# Designing an antibody Fv against ribosomal protein uS9

Our target is bacterial small ribosomal subunit protein uS9: MDDRTYATGRRKEAIAKVWIRPGQGEIIVNNKEMGAYFNRKTAEMVVRQPMVLTETLTSVDIKATVLGGGLSGQAGALRLGISKALMFSNPDFRAPLKKAGFLTRDSRKVERKKYGRPGARKRFQFSKR

Our starting Fv, with heavy (HC) and light (LC) chains each numbered sequentially: VH: EVQLVQSGAEVKKPGASVKVSCKASGYTFDEDISHWVRQAPGQGLEWIGGIVPGHDVIYYRRKFQGRVTMTADTSTSTVYMELSSLRSEDTAVYYCARDDYERLGGSDAIVYWGQGTLVTVSS VL: DVQVTQSPSSLSASVGDRVTITCRSSQSLLSKLGKNYLSWYLHKPGKAPQLLIYDASTRASGVPDRFSGSGSGTDFTLTISSLQPEDFATYYCLQYLYLPPTFGQGTKVEIK

Predicted starting complex, target first:
Amino acid sequence: MDDRTYATGRRKEAIAKVWIRPGQGEIIVNNKEMGAYFNRKTAEMVVRQPMVLTETLTSVDIKATVLGGGLSGQAGALRLGISKALMFSNPDFRAPLKKAGFLTRDSRKVERKKYGRPGARKRFQFSKR
Amino acid sequence: EVQLVQSGAEVKKPGASVKVSCKASGYTFDEDISHWVRQAPGQGLEWIGGIVPGHDVIYYRRKFQGRVTMTADTSTSTVYMELSSLRSEDTAVYYCARDDYERLGGSDAIVYWGQGTLVTVSS
Amino acid sequence: DVQVTQSPSSLSASVGDRVTITCRSSQSLLSKLGKNYLSWYLHKPGKAPQLLIYDASTRASGVPDRFSGSGSGTDFTLTISSLQPEDFATYYCLQYLYLPPTFGQGTKVEIK
């Protein structure tokens, strides 16, 4: 009997497929324990964020496959997929996950740093009005 | 004035498949849960599964696992439920339904229902 | 799966009667956030189900105030304070805290 909730998450070039069920806190990514897969503390923290917020670190099991992008993008994709699956599996989680911004593909927080802001030099005068 | 409009009634033989469509209008399609519920003659309501179209979130009730497939086409605001290996006990009215989390002030209760699609399985 | 059981399975009543339907869940539907994930639906032959009450006690928009929901945890009640001719229908509770969501078996309310 399989009571898994399936979801996908994407960030940049990375794609995560996520299966979640009630469990003991096991996180398997590409057939490896999550810490062994990422071997990078910041990525592990990103992946754990939804479960810390919902207090499910020790009550769900996660199996995931990730591909594309770098490890940072994959961690973000995985966070999104986990958050979608958690939101579906328990309605209490929808509001806090949305409020924390873990359910959006919108990267407005990243975009607010404004790397692509044109016109850093003197203003172009457009005589055509 | 959210509306869910389902495809028409179907008559099928045992062993066949049926695919029921549900087209939504009047609100943003991709964030709320789409549900499928059926009622066999003389029986109560039975939840089949759910999908969130914009997020590829899917869950099937265990009873239907392996026979049901739910998909969505966000460009046409349509969800689909396909049930294969049909048996006579699959004769039922099939409903699509949706929640509207923000309209209900943060509740996942089902609010909108399609008109129902009668699927009859008989030889 | 979480089981929800309605009582009674059917009842006969007259216009103006107070009607009470109960729904008992095999597990508590009161979440850590203090919400009860139980809704009530009205279903008439040939029509789609209609939401009456959600989150145990909140009346849906457009639902007459004669309908009320109460209860918490495992025991919930739908009350119709003064039955009207249009209220003869089958009523279902639905739990939606645990996957899969599960309906009660229904309570048929008939005119007598």
């Amino acid at each position: 009997m399989d009571d898994r909730t399936y979801a996908t998450g994407r960030r940049k070039e990375a794609i995560a497929k996520v299966w979640i069920r009630p469990g003991q806190g096991e996180i398997i990514v590409n057939n490896k324990e999550m810490g062994a897969y990422f071997n990078r503390k910041t990525a592990e923290m990103v992946v754990r964020q939804p479960m810390v917020l919902t207090e499910t670190l020790t009550s769900v099991d996660i199996k995931a496959t990730v591909l594309g992008g770098g490890l940072s993008g994959q961690a973000g994709a995985l966070r999104l997929g986990i958050s979608k699956a958690l939101m579906f599996s328990n309605p209490d989680f929808r509001a806090p996950l949305k409020k924390a911004g873990f359910l959006t593909r919108d990267s407005r927080k990243v975009e607010r740093k404004k790397y692509g802001r044109p016109g850093a030099r003197k203003r172009f005068q457009f005589s055509k009005r | 004035e959210v509306q869910l409009v389902q495809s028409g009634a179907e008559v099928k033989k045992p062993g066949a498949s049926v695919k029921v469509s549900c087209k939504a209008s009047g609100y943003t399609f991709d964030e709320d849960i789409s549900h499928w519920v059926r009622q066999a003659p003389g029986q109560g309501l039975e939840w089949i599964g759910g999908i969130v179209p914009g997020h590829d979130v899917i869950y099937y009730r265990r009873k239907f696992q392996g026979r049901v497939t739910m998909t969505a086409d966000t460009s046409t605001s349509t969800v689909y439920m396909e049930l294969s290996s049909l048996r006579s006990e699959d004769t039922a009215v099939y409903y699509c339904a949706r929640d509207d989390y923000e309209r209900l002030g943060g509740s996942d209760a089902i609010v909108y229902w399609g008109q129902g699609t009668l699927v009859t399985v008989s030889s | 799966d979480v089981q929800v059981t309605q009582s009674p399975s059917s009842l006969s009543a007259s216009v103006g009667d107070r009607v009470t339907i109960t729904c008992r869940s095999s597990q508590s539907l009161l979440s850590k956030l203090g919400k009860n994930y139980l809704s009530w639906y009205l279903h008439k032959p040939g029509k789609a189900p209609q939401l009456l009450i959600y989150d145990a006690s909140t009346r849906a928009s457009g639902v007459p105030d004669r309908f009320s929901g109460s209860g918490s945890g495992t025991d919930f009640t739908l009350t119709i304070s003064s039955l009207q001719p249009e209220d003869f229908a089958t009523y279902y509770c639905l739990q939606y805290l645990y996957l899969p969501p599960t309906f009660g078996q229904g309570t048929k309310v008939e005119i007598k």

Every structure and binding effect here is computed and would need confirming by experiment.

## Design 1: HC D108E

We begin with HC D108, which rests against target P91 and forms a salt bridge with target R94. As a result of HC D108E, predicted affinity is gained, and this becomes our baseline. Glutamate keeps both contacts. Elsewhere, HC E31 gains a salt bridge to target K98, while HC Y101 loses its hydrogen bond to the backbone of target A95. Perhaps the longer acid reaches its partner more comfortably.

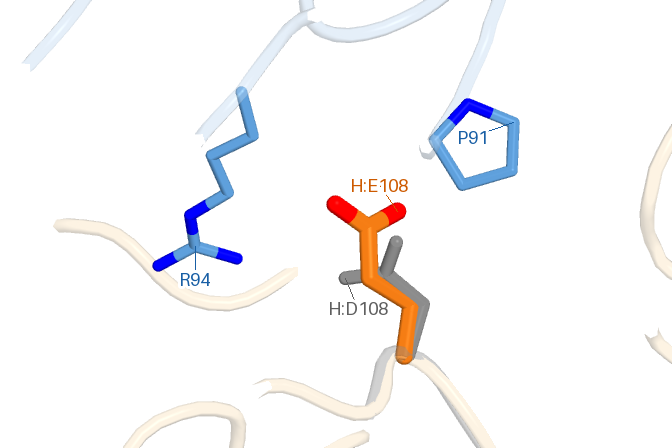
HC D108E, with the old side chain (gray) overlaid on the pose of the new (orange), beside target P91 and R94 (blue). Only one of the repeated predictions is pictured each time, with dashes for its possible hydrogen bonds; the text follows the consensus of the predictions, so the two can differ.

## Design 2: LC S31N

LC S31 hydrogen-bonds to target D92. Versus the baseline, the LC S31N variant is predicted to be much the weaker binder. No reliable pose emerges, so we can only suspect that asparagine is too large to reproduce serine's bond.

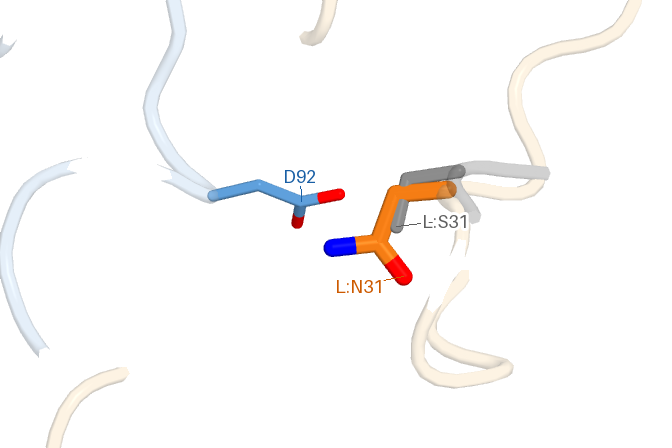
LC S31N on the earlier pose, beside target D92.

## Design 3: HC H55L + LC L33V

Now a pair: HC H55 lies against target K84, while LC L33 touches target D92 and bonds to it through the backbone. As far as predicted binding goes, HC H55L + LC L33V is beneficial, and we keep both. HC L55 holds its contact and adds a backbone hydrogen bond to target K84. LC V33 still touches target D92, without the bond. Leucine may suit the lysine's hydrocarbon stem, but we cannot separate the replacements.

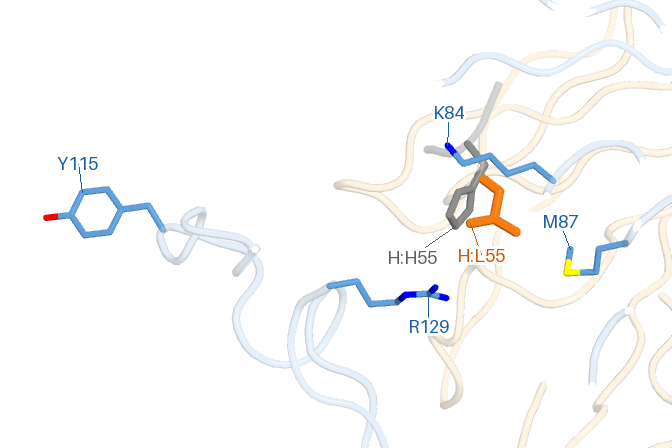
HC H55L with target K84, M87, Y115 and R129.

## Design 4: HC T28Y + HC Y101D

HC T28 has no steady partner, and HC Y101 leans on target R94. Modelled affinity after HC T28Y + HC Y101D stands below the baseline's. HC Y28 grazes target E111, R112 and Y115. HC D101 forms salt bridges with target R94 and K98, but HC E31 loses its own to that lysine. Extra charge pairs apparently guarantee nothing, though either replacement could be responsible.

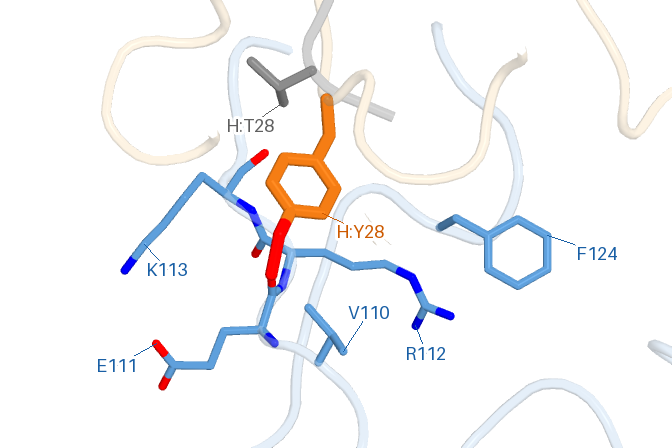
HC T28Y near target E111, R112 and K113, with the old binder overlaid on the new pose.

## Design 5: LC K32Y

LC K32 only brushes target E55 and D92. For LC K32Y, we compute far weaker binding. There is no dependable pose to inspect, but both neighbours are acidic, so the lysine's charge may help even without close contact.

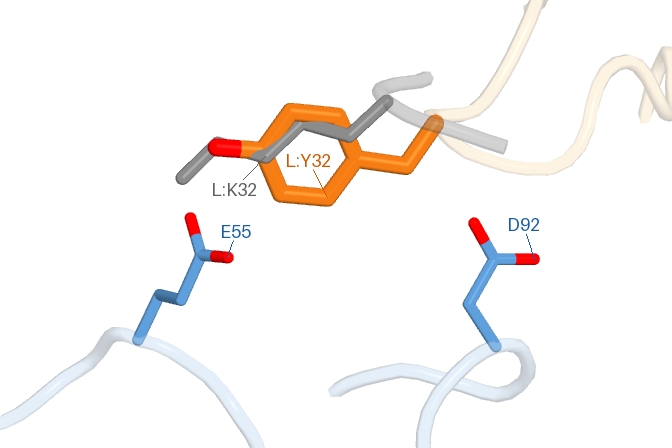
LC K32Y with target E55 and D92.

## Design 6: HC T28N + LC Y37N

HC T28 lacks a lasting contact, whereas LC Y37 sits against target P91 and D92 and hydrogen-bonds to the latter. Grafting HC T28N + LC Y37N onto the baseline loosens its predicted grip. The antibody adopts a different pose, with LC N37 just reaching target N39 and K41. Losing the ring and hydroxyl is the likelier cause, though it isn't tested alone.

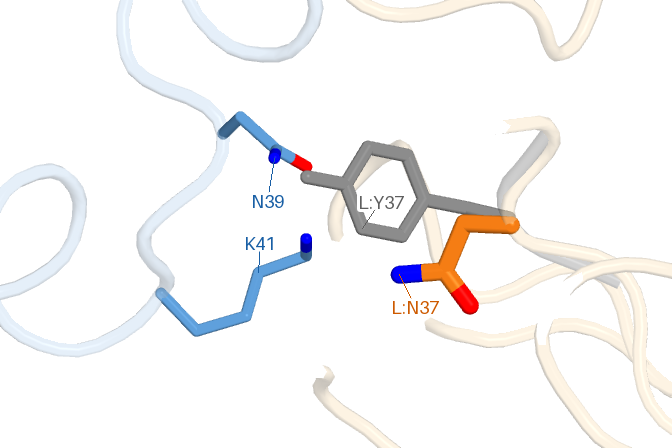
LC Y37N near target N39 and K41, with the old binder overlaid on the new pose.

## Design 7: HC V57N

HC V57, in CDR-H2, nestles against target K84 and F88. As a result of HC V57N, much predicted affinity is lost. The pose is uncertain, but a polar amide plausibly fits poorly between an aromatic ring and a lysine's stem.

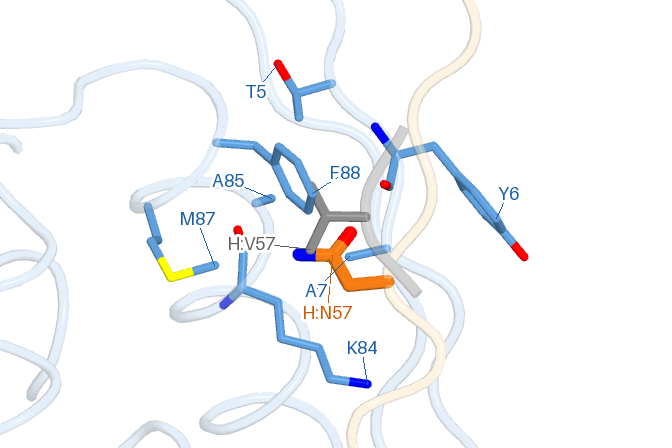
HC V57N amid target A7, K84, M87 and F88.

## Design 8: HC F29W + HC V57Q

We take that same valine, against target K84 and F88, together with HC F29, which skims target R94 and R123. Versus the baseline, HC F29W + HC V57Q is expected to bind far more weakly. Again we get no trustworthy pose. This fits a preference for a nonpolar residue at HC 57, although the bulky tryptophan may contribute.

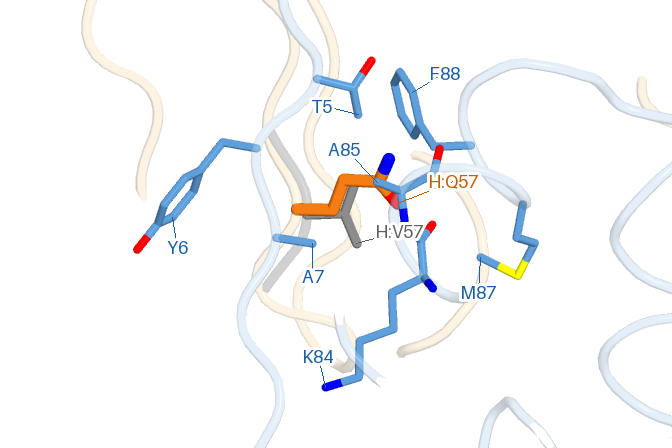
HC V57Q on the earlier pose, near target A7, K84 and F88.

## Design 9: LC Y96L

LC Y96, in CDR-L3, makes only glancing contact with target P91. As far as predicted binding goes, LC Y96L is about neutral, so we keep tyrosine. Leucine touches the proline just as lightly, and a shift brings HC V57 against target A7. The ring seems to add little here.

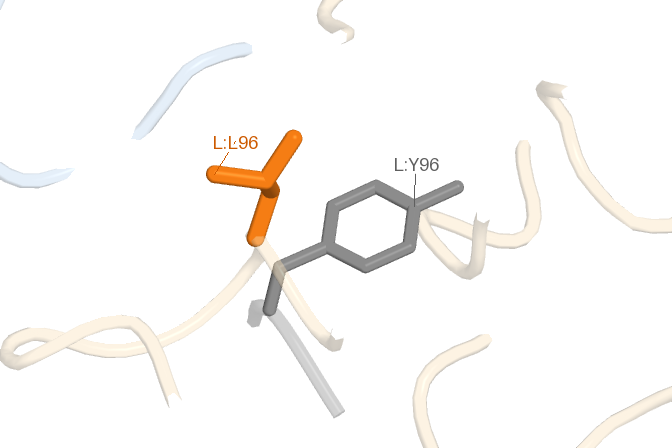
LC Y96L, with no target residue close enough to show.

## Design 10: HC T28Q + HC I33D

In CDR-H1, HC T28 has no regular contact, while HC I33 presses on target F88. Computed affinity after HC T28Q + HC I33D stands far below the baseline's, with no convincing pose. Burying a charge against phenylalanine is probably costly, though the pair leaves the blame unsettled.

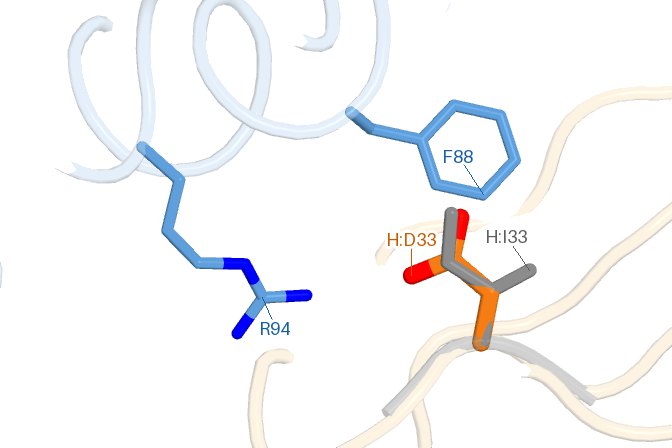
HC I33D on the earlier pose, with target F88 and R94.

## Design 11: HC I58R

HC I58 makes a backbone-to-backbone hydrogen bond with Y6, on a target strand. For HC I58R, we compute tighter binding, and the baseline moves here. The pose shifts, the bond survives, and arginine now also lies against the tyrosine. Its long side chain likely adds packing that isoleucine cannot supply.

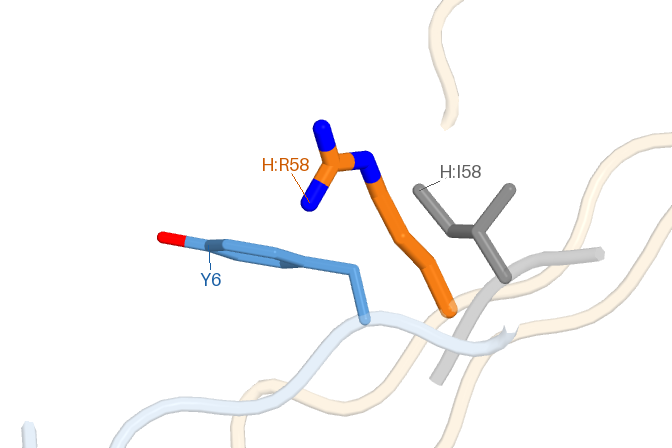
HC I58R beside target Y6.

## Design 12: HC D99N

HC D99, in CDR-H3, forms a salt bridge with target R94. Grafting HC D99N onto the baseline greatly improves its predicted grip, and we carry it forward. Yet asparagine hardly touches that arginine, HC E108 stops packing against it, and HC E31 loses its bridge to target K98. The contacts don't explain the gain. Possibly, with HC D32 and E108 already pairing with target R94, another acid crowds in too much negative charge.

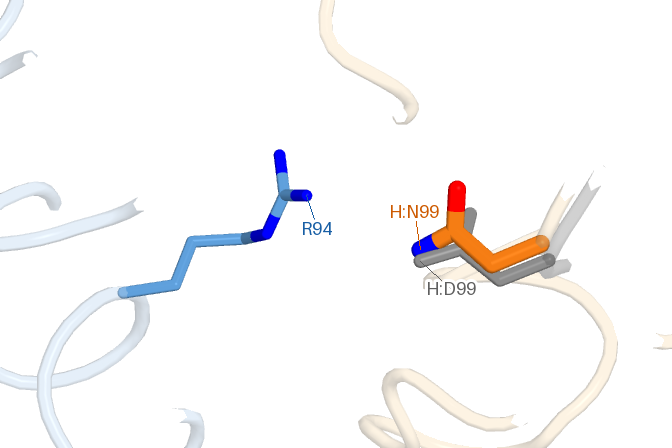
HC D99N beside target R94.

## Design 13: HC E108D + LC L97Y

HC E108 and LC L97 both contact target P91, and the glutamate also pairs with target R94. As a result of HC E108D + LC L97Y, predicted affinity falls sharply. Those contacts all persist in a shifted pose, so they offer little explanation. Design 1 suggests that shortening the acid costs something, and tyrosine's bulk may cost more.

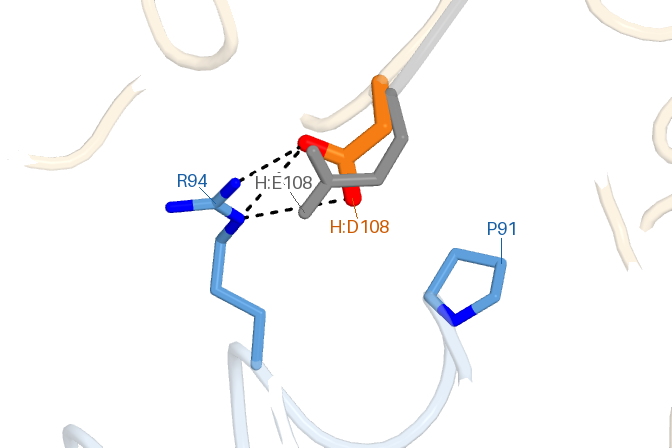
HC E108D with target P91 and R94.

## Design 14: HC I51V

HC I51 scarcely reaches target F88. Versus the baseline, HC I51V is predicted to bind about equally well, and isoleucine stays. Valine is similarly peripheral, which probably explains why trimming a carbon matters so little.

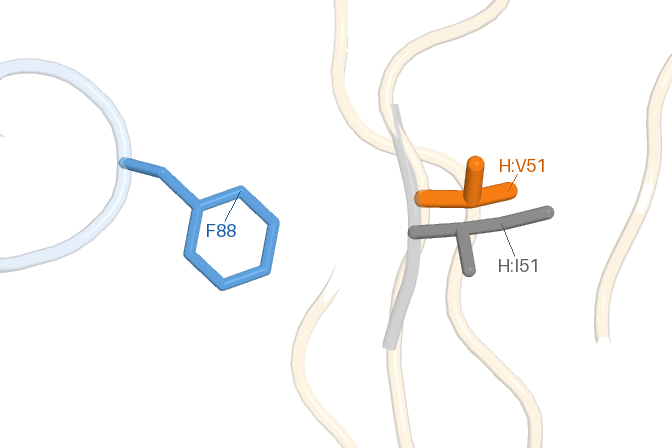
HC I51V near target F88.

## Design 15: LC V33D

LC V33 rests on target D92. As far as modelled binding goes, LC V33D is severely detrimental. The new aspartate barely meets target D92, LC Y37 loses its hydrogen bond there, and LC L97 comes off target P91. Repulsion between the acids is the likely cause, and new salt bridges from HC E31 to target R94 and K98 don't compensate.

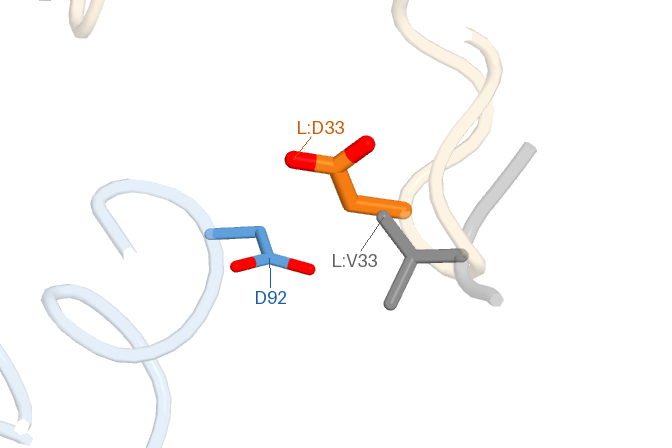
LC V33D beside target D92.

## Design 16: HC G50V + LC L99A

HC G50 lightly touches target F88, while LC L99 covers target F88 and S89. Expected affinity after HC G50V + LC L99A stands far below the baseline's. Both new residues meet target F88, but HC I33, V52 and V57 all lose it, and LC A99 misses target S89. Valine may wedge the ring away, alanine may leave a gap, or both.

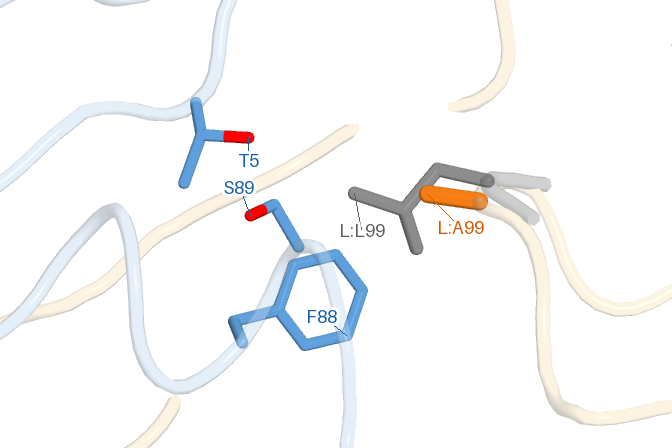
LC L99A with target T5, F88 and S89.

## What this target wants

Our best is design 12, carrying HC H55L + HC I58R + HC D99N + HC D108E + LC L33V. Its modelled interface is confident, and it is predicted to bind far better than the start.

Here is its sequence: VH: EVQLVQSGAEVKKPGASVKVSCKASGYTFDEDISHWVRQAPGQGLEWIGGIVPGLDVRYYRRKFQGRVTMTADTSTSTVYMELSSLRSEDTAVYYCARNDYERLGGSEAIVYWGQGTLVTVSS VL: DVQVTQSPSSLSASVGDRVTITCRSSQSLLSKVGKNYLSWYLHKPGKAPQLLIYDASTRASGVPDRFSGSGSGTDFTLTISSLQPEDFATYYCLQYLYLPPTFGQGTKVEIK

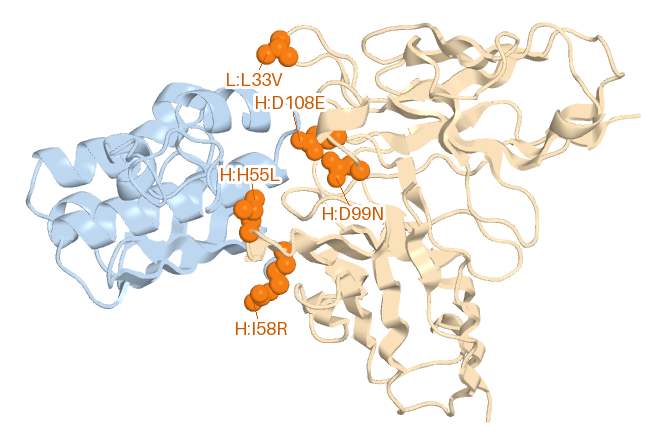
The final complex, with the target pale blue, the binder pale orange and the replaced side chains as orange spheres.

The predictions favor a hydrophobic cradle around target F88, built from HC I33, V52, V57 and Y59 with LC L99. Alongside it, HC L55 meets target K84 and M87, and HC R58 combines a backbone bond with packing on target Y6.

At the target's P91–D92 loop, they favor hydroxyls from LC S31 and Y37, aliphatic side chains at LC 33 and 97, and a nearby positive charge at LC 32. Around target R94, they favor the acids HC D32 and E108, with neutral asparagine at HC 99.

They steer us away from polar residues or reshuffled bulk in the cradle, from an acid facing target D92, and from assuming that more salt bridges make a better design.